Designing a minibinder against the Halobacteroidaceae beta sliding clamp

The target is the beta sliding clamp from Halobacteroidaceae: MKVEVNQKEFYQAIQTVKKAVSTKTTLPILSGILLRTQGNTLKLVGTDLEIGIECFVDATVTTEGDIVLPAKYLASIIRELPNEKVILATEPSNNTSQIKCDNSQFNIHGSAADEFPLLPEIESNTKFSISQQKLKKIINQIEFAVSEDENKPFLTGGLLILNDQKVELVATDTYRLAYREDEISQETSATEKAIIPNKTLTELSKLLDKSADEVEIVITENQILFTFAGISIVSRLIEGQFPNYQQVIPNQTKTQVEVDKNTLLQATKRAALLAKKESNIIKINFESNRLIITSNAPEIGQAYEEVPVSLTGPESEIAFNASYLMDCLKEIDKEKVIIELSGALAPGVIKTNSEQKYIYVIMPVRSA

The starting design is a 65-residue helical minibinder: DDDPDEALEEMIELLREALEEDDDDSAIYLFPWIVFFMANTGFSDDEKIEEVRELAREIRERRAR

Predicted structure:
């Protein structure tokens, strides 16, 4: 293989596919990036067998071919090269590669490409499109709520539901639940459900920008494909049945407050400073024109915060895990949030508007 | 990171507190969450399962009033 690529474009493509590269694997070839010529392009592929990412860079192809190069060293070398043309030439007989850029030259050892796993080709019974901006927002508002318990694999990812012109994403760890929905431009033929691994959601979110440009999504029984901006991400789906989350969302509430999101977040952060030393518990009193947020660390001190609100219904009080409250507030881009309570000891609900496009349910904690 | 058995005990204690205080609104929404938690943690502790059954009967009786 002998190709010429732009240094900046090549480095960006390497960083893109490197997000799928395995850092701890029993298959050493998976620590590498596949490089393969395809017409007037160089295709890059990284995978850990659960997620695969591929993209393309424009290339002048003198000789067609392929190789697998170590992702860590390839990335480090290309990062430090001048913003000039990079010539990559491989020696097929020993799988070595020479990298030339301006006055710099490197030789690196690689592997034959024939043992590198092929990414599955996914053909659609179900596909839809959504803007990069919408998808990134939906993911960020729910992904923090996945379980880290690998004994419950169906909770370690987000549930995607596709029905008619609506997409929904749900995550829960059985202590809190995040739900986000949005509209899509295309009708689907049937209701589809898929549990997407958290790593896929996280890496996808990093690669999405805030543009109106679309992501095409294809869902099969056991895989999902995301295609956008010349990037393809293929992921295995998590097997199992996601719990019926609708049963744990309160359908009637008594106390409602509307509050400035940033004011609440900052007050919670300050109260949490002491709470994090002990139980991570904050207590919130709901009064007619203010929230009172308190925390107590007996050997350190107390915190007291007032936040102005508009309250409807009876006054109440509740205690939460401070981190769980902050997790959702950090991802809300609205000026105001709505907090709803059904009782002092019932799960709390946080919403962004009356149309219920974002719902977060958080279990209370016991307080003294 | 939490111990599921300790977490369930805390949830059961919340439900007991709600019932002792005649806070039926809290109990109505706590109970489904306890069932949700138990179903998704694979509990086999017969004593805790029986506690939840007894609390379920009490909730049903309160709703029937």
């Amino acid at each position: 293989m002998k190709v010429e690529v732009n240094q900046k474009e090549f480095y960006q493509a390497i960083q893109t596919v490197k997000k799928a590269v395995s850092t701890k694997t029993t298959l050493p070839i998976l620590s590498g990036i596949l490089l393969r010529t395809q017409g007037n392009t160089l295709k890059l592929v990284g995978t850990d067998l659960e997620i695969g990412i591929e993209c393309f860079v424009d290339a002048t192809v003198t000789t067609e071919g392929d190789i697998v190069l170590p992702a860590k060293y390839l990335a480090s070398i290309i990062r430090e090269l001048p913003n000039e043309k990079v010539i990559l030439a491989t020696e097929p007989s020993n799988n070595t590669s020479q990298i030339k850029c301006d006055n710099s030259q490197f030789n690196i050892h690689g592997s034959a490409a024939d043992e590198f796993p092929l990414l599955p080709e996914i053909e659609s019974n179900t596909k839809f499109s959504i803007s990069q901006q919408k998808l990134k927002k939906i993911i960020n508002q729910i992904e923090f709520a996945v379980s880290e318990d690998e004994n419950k694999p169906f909770l370690t990812g987000g549930l995607l539901i596709l029905n008619d012109q609506k997409v929904e994403l749900v995550a829960t760890d059985t202590y809190r639940l995040a739900y986000r929905e949005d509209e899509i431009s295309q009708e689907t033929s049937a209701t589809e459900k898929a549990i997407i691994p958290n790593k896929t959601l996280t890496e996808l979110s990093k690669l999405l920008d805030k543009s109106a440009d679309e992501v095409e999504i294809v869902i099969t029984e056991n895989q999902i494909l995301f295609t956008f901006a010349g990037i393809s991400i293929v992921s295995r789906l998590i097997e199992g049945q996601f719990p019926n989350y609708q049963q744990v969302i309160p359908n009637q509430t008594k106390t409602q407050v509307e509050v400035d999101k940033n004011t609440l977040l900052q007050a919670t952060k300050r109260a949490a400073l002491l709470a994090k030393k002990e139980s991570n518990i904050i207590k919130i009193n709901f009064e007619s024109n203010r929230l009172i947020i308190t925390s107590n660390a007996p050997e350190i001190g107390q915190a007291y915060e007032e936040v102005p609100v508009s309250l409807t219904g009876p006054e109440s009080e509740i205690a939460f895990n401070a981190s769980y409250l902050m997790d959702c507030l950090k991802e809300i881009d609205k000026e105001k949030v709505i907090i709803e309570l059904s009782g002092a000891l019932a799960p709390g609900v946080i919403k962004t508007n009356s149309e219920q496009k974002y719902i977060y349910v958080i279990m209370p904690v016991r307080s003294a | 990171d939490d111990d599921p058995d300790e977490a369930l005990e805390e949830m059961i204690e919340l439900l007991r507190e709600a019932l002792e205080e005649d806070d039926d609104d809290s109990a109505i929404y706590l109970f489904p969450w306890i069932v949700f938690f138990m179903a998704n943690t694979g509990f086999s502790d017969d004593e805790k399962i029986e506690e939840v059954r007894e609390l379920a009967r009490e909730i049903r009786e309160r709703r029937a009033r």

The site centers on a largely nonpolar pocket lined by the target's Thr172, Thr174, Tyr175, Pro243, Val248, Val361 and Met363, which receives Trp33, Phe36 and Phe37 from the binder's second helix. The start of that helix meets target Pro250 to Lys254 and the loop from Ser342 to Pro347, while the first helix runs past target Tyr175, Leu345 and Arg366. All structures and effects on binding here are a prediction model's presumably sensible guesses, not measurements. Each variant is compared with the working design, meaning the best one so far.

The first variant, P4E+F36W, is predicted to leave binding about unchanged. Binder Pro4 has no lasting contact, whereas Glu4 forms a salt bridge with target Lys152 but also sits near the negative Asp149. In the pocket, binder Trp36 keeps the phenylalanine's partners, reaches target Leu177 and Gln247, and hydrogen bonds to the Asn244 backbone. The added contacts bring no net gain, and neither substitution is kept.

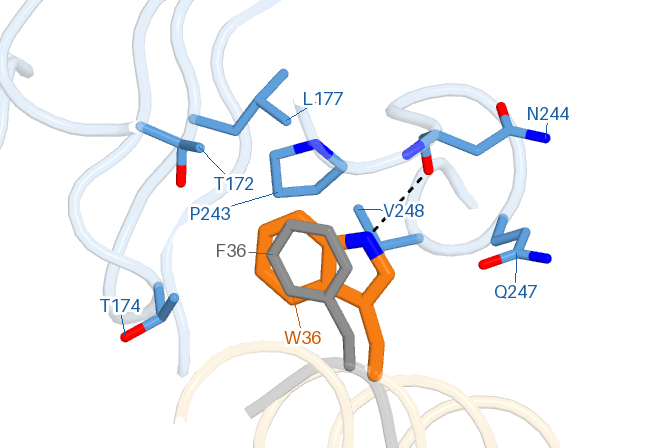
F36W among target Thr172, Leu177, Pro243, Asn244 and Gln247, with the old side chain gray, the new one orange and target residues blue. Only one of the repeated predictions is pictured each time, with dashes for its possible hydrogen bonds; the description keeps to bonds found in a majority of the models.

W33Y alone is predicted to impair binding severely. Binder Trp33 lies against target Tyr175, Arg176, Val248, Val361 and Met363 and hydrogen bonds to the Thr174 backbone. With tyrosine there, the binder cannot be placed reliably. This design probably depends on the broad indole ring as an anchor, and Trp33 stays.

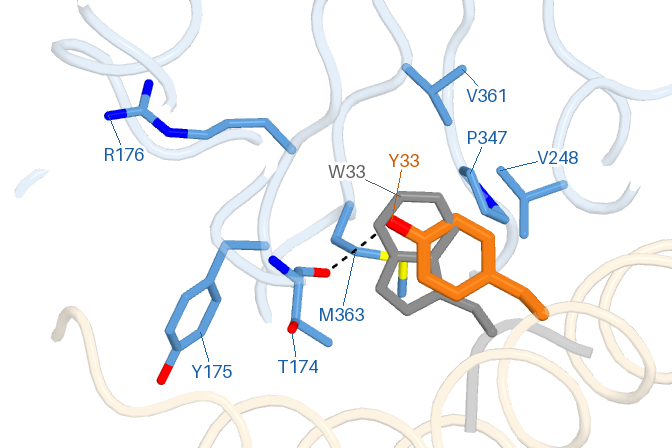
W33Y with target Thr174, Tyr175, Val248, Val361 and Met363.

D3H+Y29N is computed to be unfavorable. Binder position 3 makes no consistent contact with either side chain. Binder Tyr29 rests on target Pro250 and Ser342 and hydrogen bonds to Asn251 and the Gln252 backbone. Asn29 keeps the Gln252 bond and adds one to Ser342, but gives up Pro250 and Asn251, while binder Ser26 loses its hold on target Ala344 and Ala346. Those losses may explain the result, and the pair is dropped.

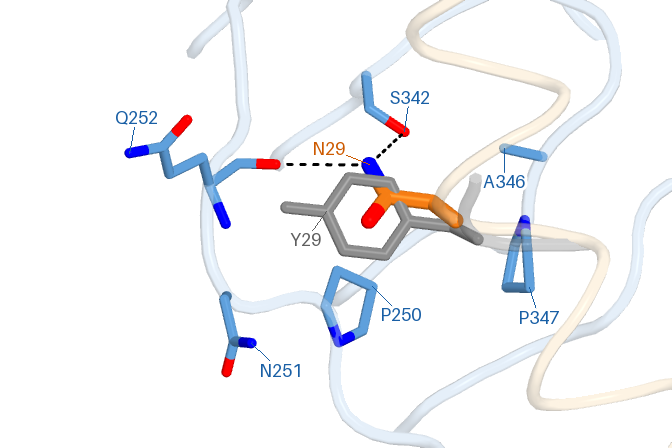
Y29N beside target Pro250, Asn251, Gln252 and Ser342.

The combination E21R+F36W is predicted to be harmful. Binder Glu21 only grazes target Leu345, and Arg21 finds no stable partner here. Binder Trp36 again reaches target Leu177, Gln247 and the Asn244 backbone, but the contact with Thr174 is gone, as is that between binder Ser26 and target Ala346. The starting sequence remains the working design.

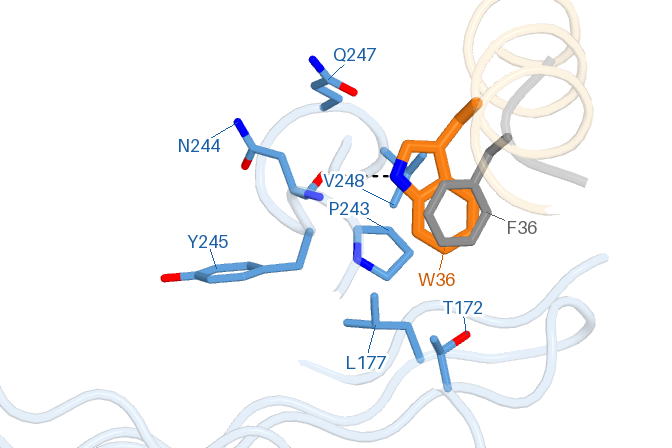
F36W with target Thr172, Leu177, Pro243, Asn244 and Val248.

On its own, E21R is predicted to improve binding. Binder Arg21 now lies against target Leu345, presumably using the nonpolar stretch of its long side chain. The previous variant differs only by F36W, so tryptophan appears to be the liability there, despite its extra hydrogen bond. E21R enters the working design.

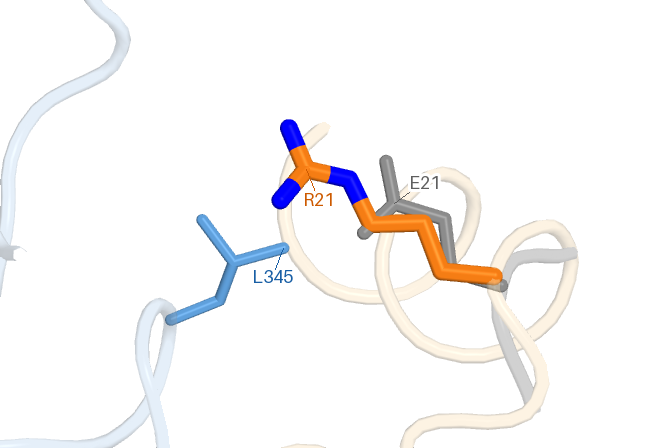
E21R next to target Leu345.

Adding P4E+N40A is computed to be favorable. Binder Glu4 sits near the like charge of target Asp149, which does not explain a gain. Binder Asn40 leans on target Pro243, whereas Ala40 just brushes Lys152, Phe154, Leu155, Thr174 and Pro243. Meanwhile binder Phe36 gains contact with target Asn244 and Tyr245. A smaller residue at 40 may let that ring settle better, though neither substitution is tested alone. Both are carried forward.

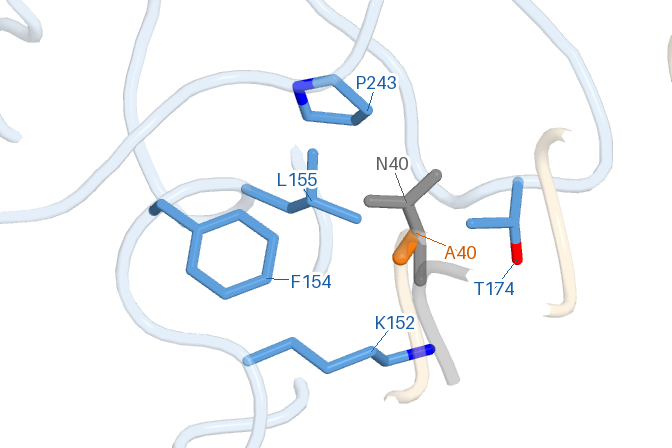
N40A near target Lys152, Phe154, Leu155, Thr174 and Pro243.

L14G+Y29F+A40S is predicted to be very harmful. Binder Leu14 covers target Pro364 and Arg366, while glycine offers almost no surface and tends to destabilize helices. Binder Phe29 stays on target Pro250 and Ser342 but lacks the hydroxyl for the bonds to Asn251 and Gln252, and binder Ser40 meets target Pro243. Binder Ala18 and Arg21 also come away from target Leu345, and binder Ser26 loses its bond to target Ala344. A loosened first helix and missing hydrogen bonds could both contribute, and all three substitutions are discarded.

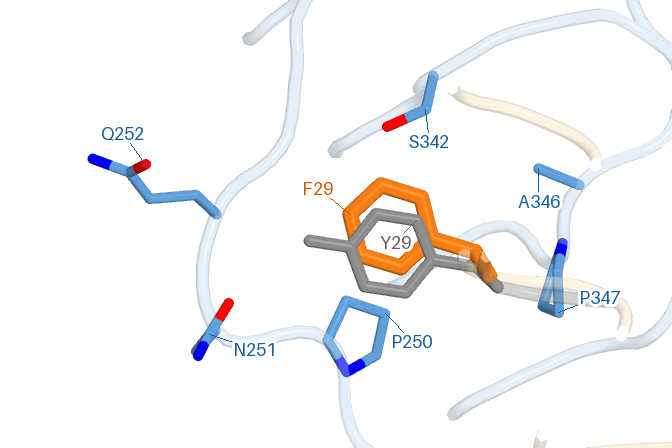
Y29F beside target Pro250, Asn251, Gln252 and Ser342.

With L14M+D25I+Y29N, binding is predicted to improve. The flexible binder Met14 keeps target Pro364 and Arg366 and also reaches Leu345. Binder Ile25 trades the aspartate's salt bridge for packing against target Gln252 and Lys254, and binder Asp23 takes over the pairing with that lysine. Binder Asn29 bonds to target Ser342 and the Gln252 backbone, this time retaining Pro250.

Elsewhere, binder Ser26 moves its hydrogen bonding from the backbone of target Ala344 and Leu345 to that of Ser342, binder Trp33 gains target Leu177, and binder Glu13 leaves target Arg366. Y29N also belongs to the unfavorable pair with D3H, so either its effect depends on its neighbors or other substitutions decide these outcomes. All three join the working design.

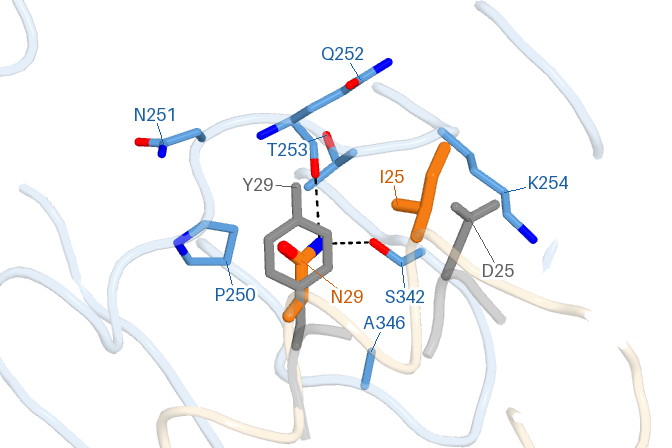
Y29N and D25I with target Pro250, Gln252, Lys254 and Ser342.

In this background, W33Y is predicted to be harmless, though no better. Binder Tyr33 hydrogen bonds to the backbone of target Thr174 and Arg176 and fits against Val248, Pro347, Val361 and Met363. Its neighbors adjust: binder Ile25 gains target Thr253, the binder Pro32 backbone bonds to target Gln247, and binder Phe36 exchanges target Thr174 for Leu177. The substitutions accumulated since the start plausibly hold the binder well enough to tolerate a smaller ring. The working design keeps Trp33.

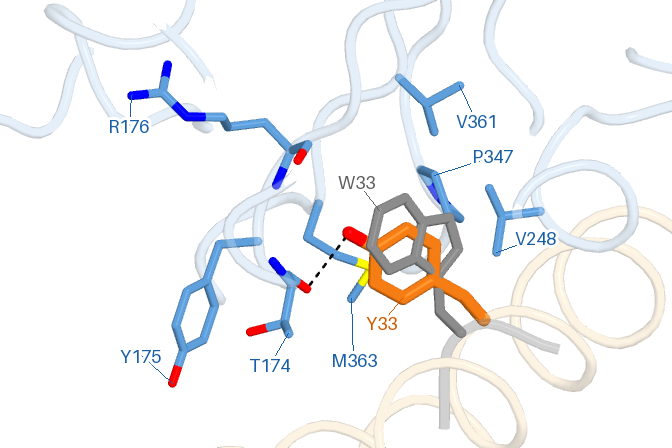
W33Y among target Thr174, Arg176, Pro347, Val361 and Met363.

E10D+S26A+L30N is computed to be roughly neutral. The shorter binder Asp10 still touches target Arg366 but without the salt bridge, and binder Ala26 cannot hydrogen bond to target Ser342. Binder Asn30 swaps the leucine's nonpolar contact with target Pro347 and Met363 for a bond to the Leu345 backbone. Binder Met11 also loses target Met363, and binder Glu17 its salt bridge to target Arg366. The contacts do not show why these losses cost so little. Nothing is carried forward.

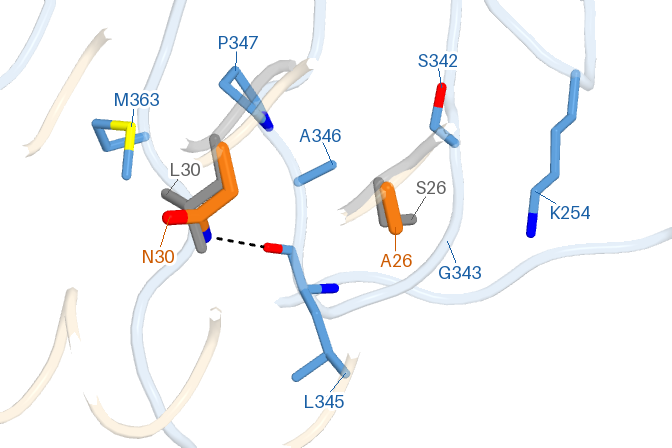
L30N and S26A along target Ser342, Leu345, Ala346, Pro347 and Met363.

The single substitution A18Y is predicted to impair binding. Binder Ala18 scarcely reaches target Leu345, while Tyr18 covers Gly343 and Leu345 and bonds to the backbone of Ala344 and Leu345. Further along the helix, however, binder Ala7 and Met11 lose target Tyr175, and binder Met14 loses target Pro364. The bulky ring seems to lever the first helix away from its other supports, so Ala18 stays.

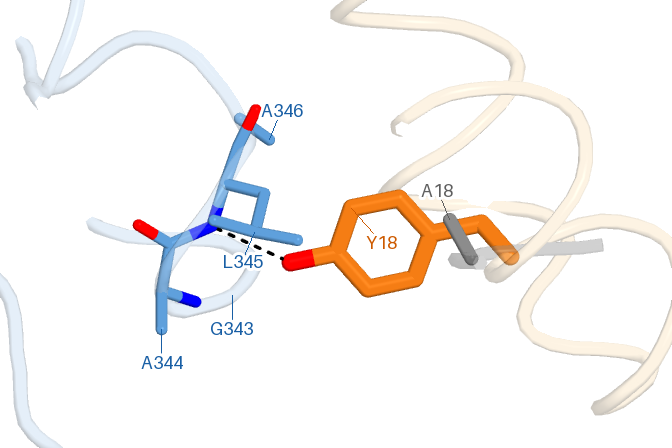
A18Y against target Gly343, Ala344, Leu345 and Ala346.

For L30N+W33Y+F36W, the prediction is little change in binding. Each new side chain hydrogen bonds to target backbone: Asn30 to Leu345, Tyr33 to Thr174 and Tyr175, and Trp36 to Asn244. Binder Ala40 and Thr41 settle onto target Pro243 and Thr174, respectively, but binder Met11, Ile25 and Pro32 lose target Tyr175, Gln252 and Gln247. Gains and losses apparently cancel, and the working design stands.

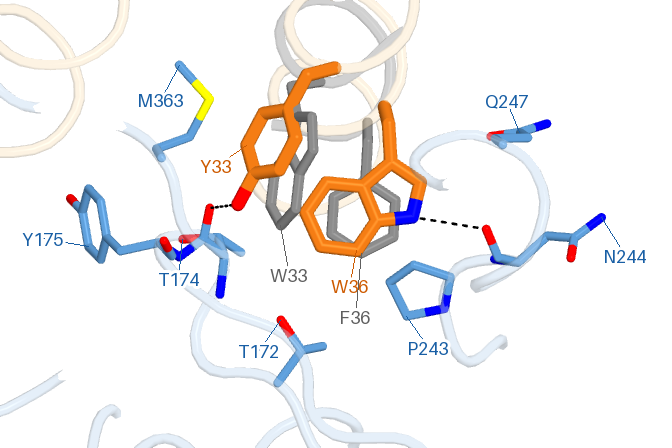
W33Y and F36W with target Thr174, Tyr175, Pro243, Asn244 and Met363.

E4D+D23I+A40I is computed to be strongly unfavorable. No reliable placement emerges, so only the old contacts offer clues. In the working design, binder Glu4 pairs with target Lys152 and binder Asp23 with target Lys254. Isoleucine at 23 cannot make that bridge, and at 40 it may crowd target Phe154, Leu155, Thr174 and Pro243. The blame cannot be divided, and the variant is rejected.

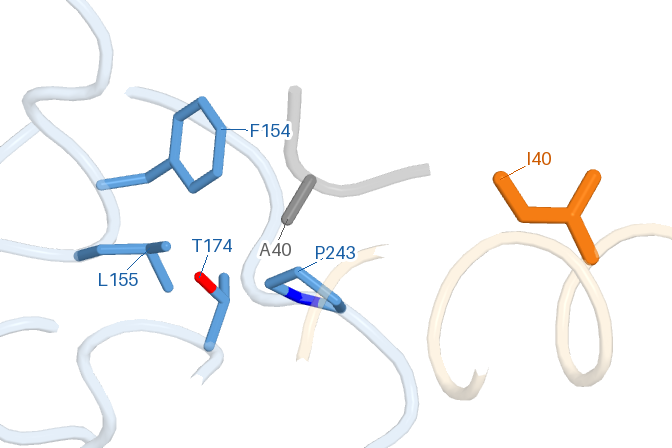
A40I laid onto the earlier design's pose, near target Phe154, Leu155, Thr174 and Pro243.

L30N+F36W is predicted to be harmful. Binder Asn30 and Trp36 again bond to the backbone of target Leu345 and Asn244. However, the leucine's contact with target Pro347 and Met363 disappears, binder Met11 also loses Met363, and binder Pro32 leaves target Gln247. The same pair is neutral alongside W33Y, perhaps because binder Tyr33 covers target Pro347 in the leucine's place. Neither substitution is kept.

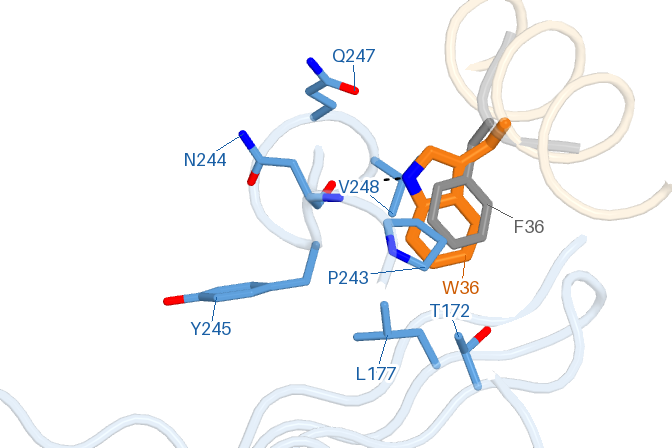
F36W among target Thr172, Leu177, Pro243, Asn244 and Val248.

The best design overall carries P4E+L14M+E21R+D25I+Y29N+N40A, has a confidently modelled interface, and is predicted to bind far better than the start: DDDEDEALEEMIEMLREALERDDDISAINLFPWIVFFMAATGFSDDEKIEEVRELAREIRERRAR

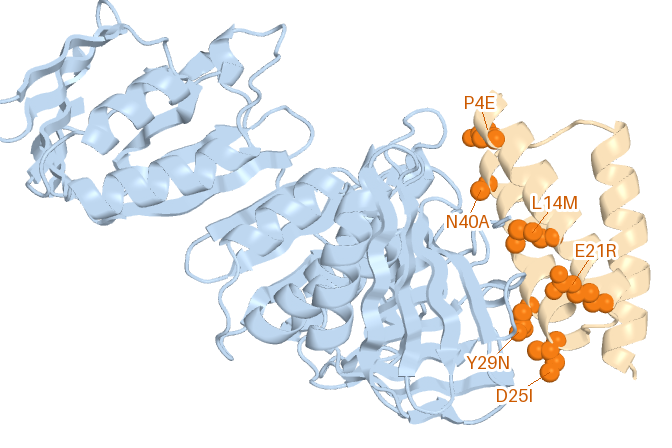
The whole final complex, with the target pale blue, the binder pale orange and the side chains that differ from the start as orange spheres.

For this target, the predictions favor an aromatic core at binder positions 33, 36 and 37, set against target Thr174, Tyr175, Pro243, Val248 and Met363. Tryptophan is the safer choice at 33, since tyrosine is tolerated only in the improved background. Phenylalanine suits 36, where no variant with tryptophan comes out ahead. Around that core, the favored binder has Leu30 and Met11 on target Met363, a long nonpolar side chain such as methionine at 14, and small alanines at 18 and 40.

At the rim, the predictions favor arginine over glutamate at binder position 21 and a hydrogen-bonding side chain at 29, with asparagine doing well in the company of Met14 and Ile25. Acidic binder residues face target Lys152, Lys254 and Arg366, although the Arg366 salt bridges appear dispensable in one variant. The predictions argue against bulk at binder position 18 and, less certainly because they come in combinations, against glycine at 14, phenylalanine at 29 and isoleucine at 23 or 40. A new hydrogen bond to the target's backbone often brings no predicted gain when it costs existing nonpolar contact.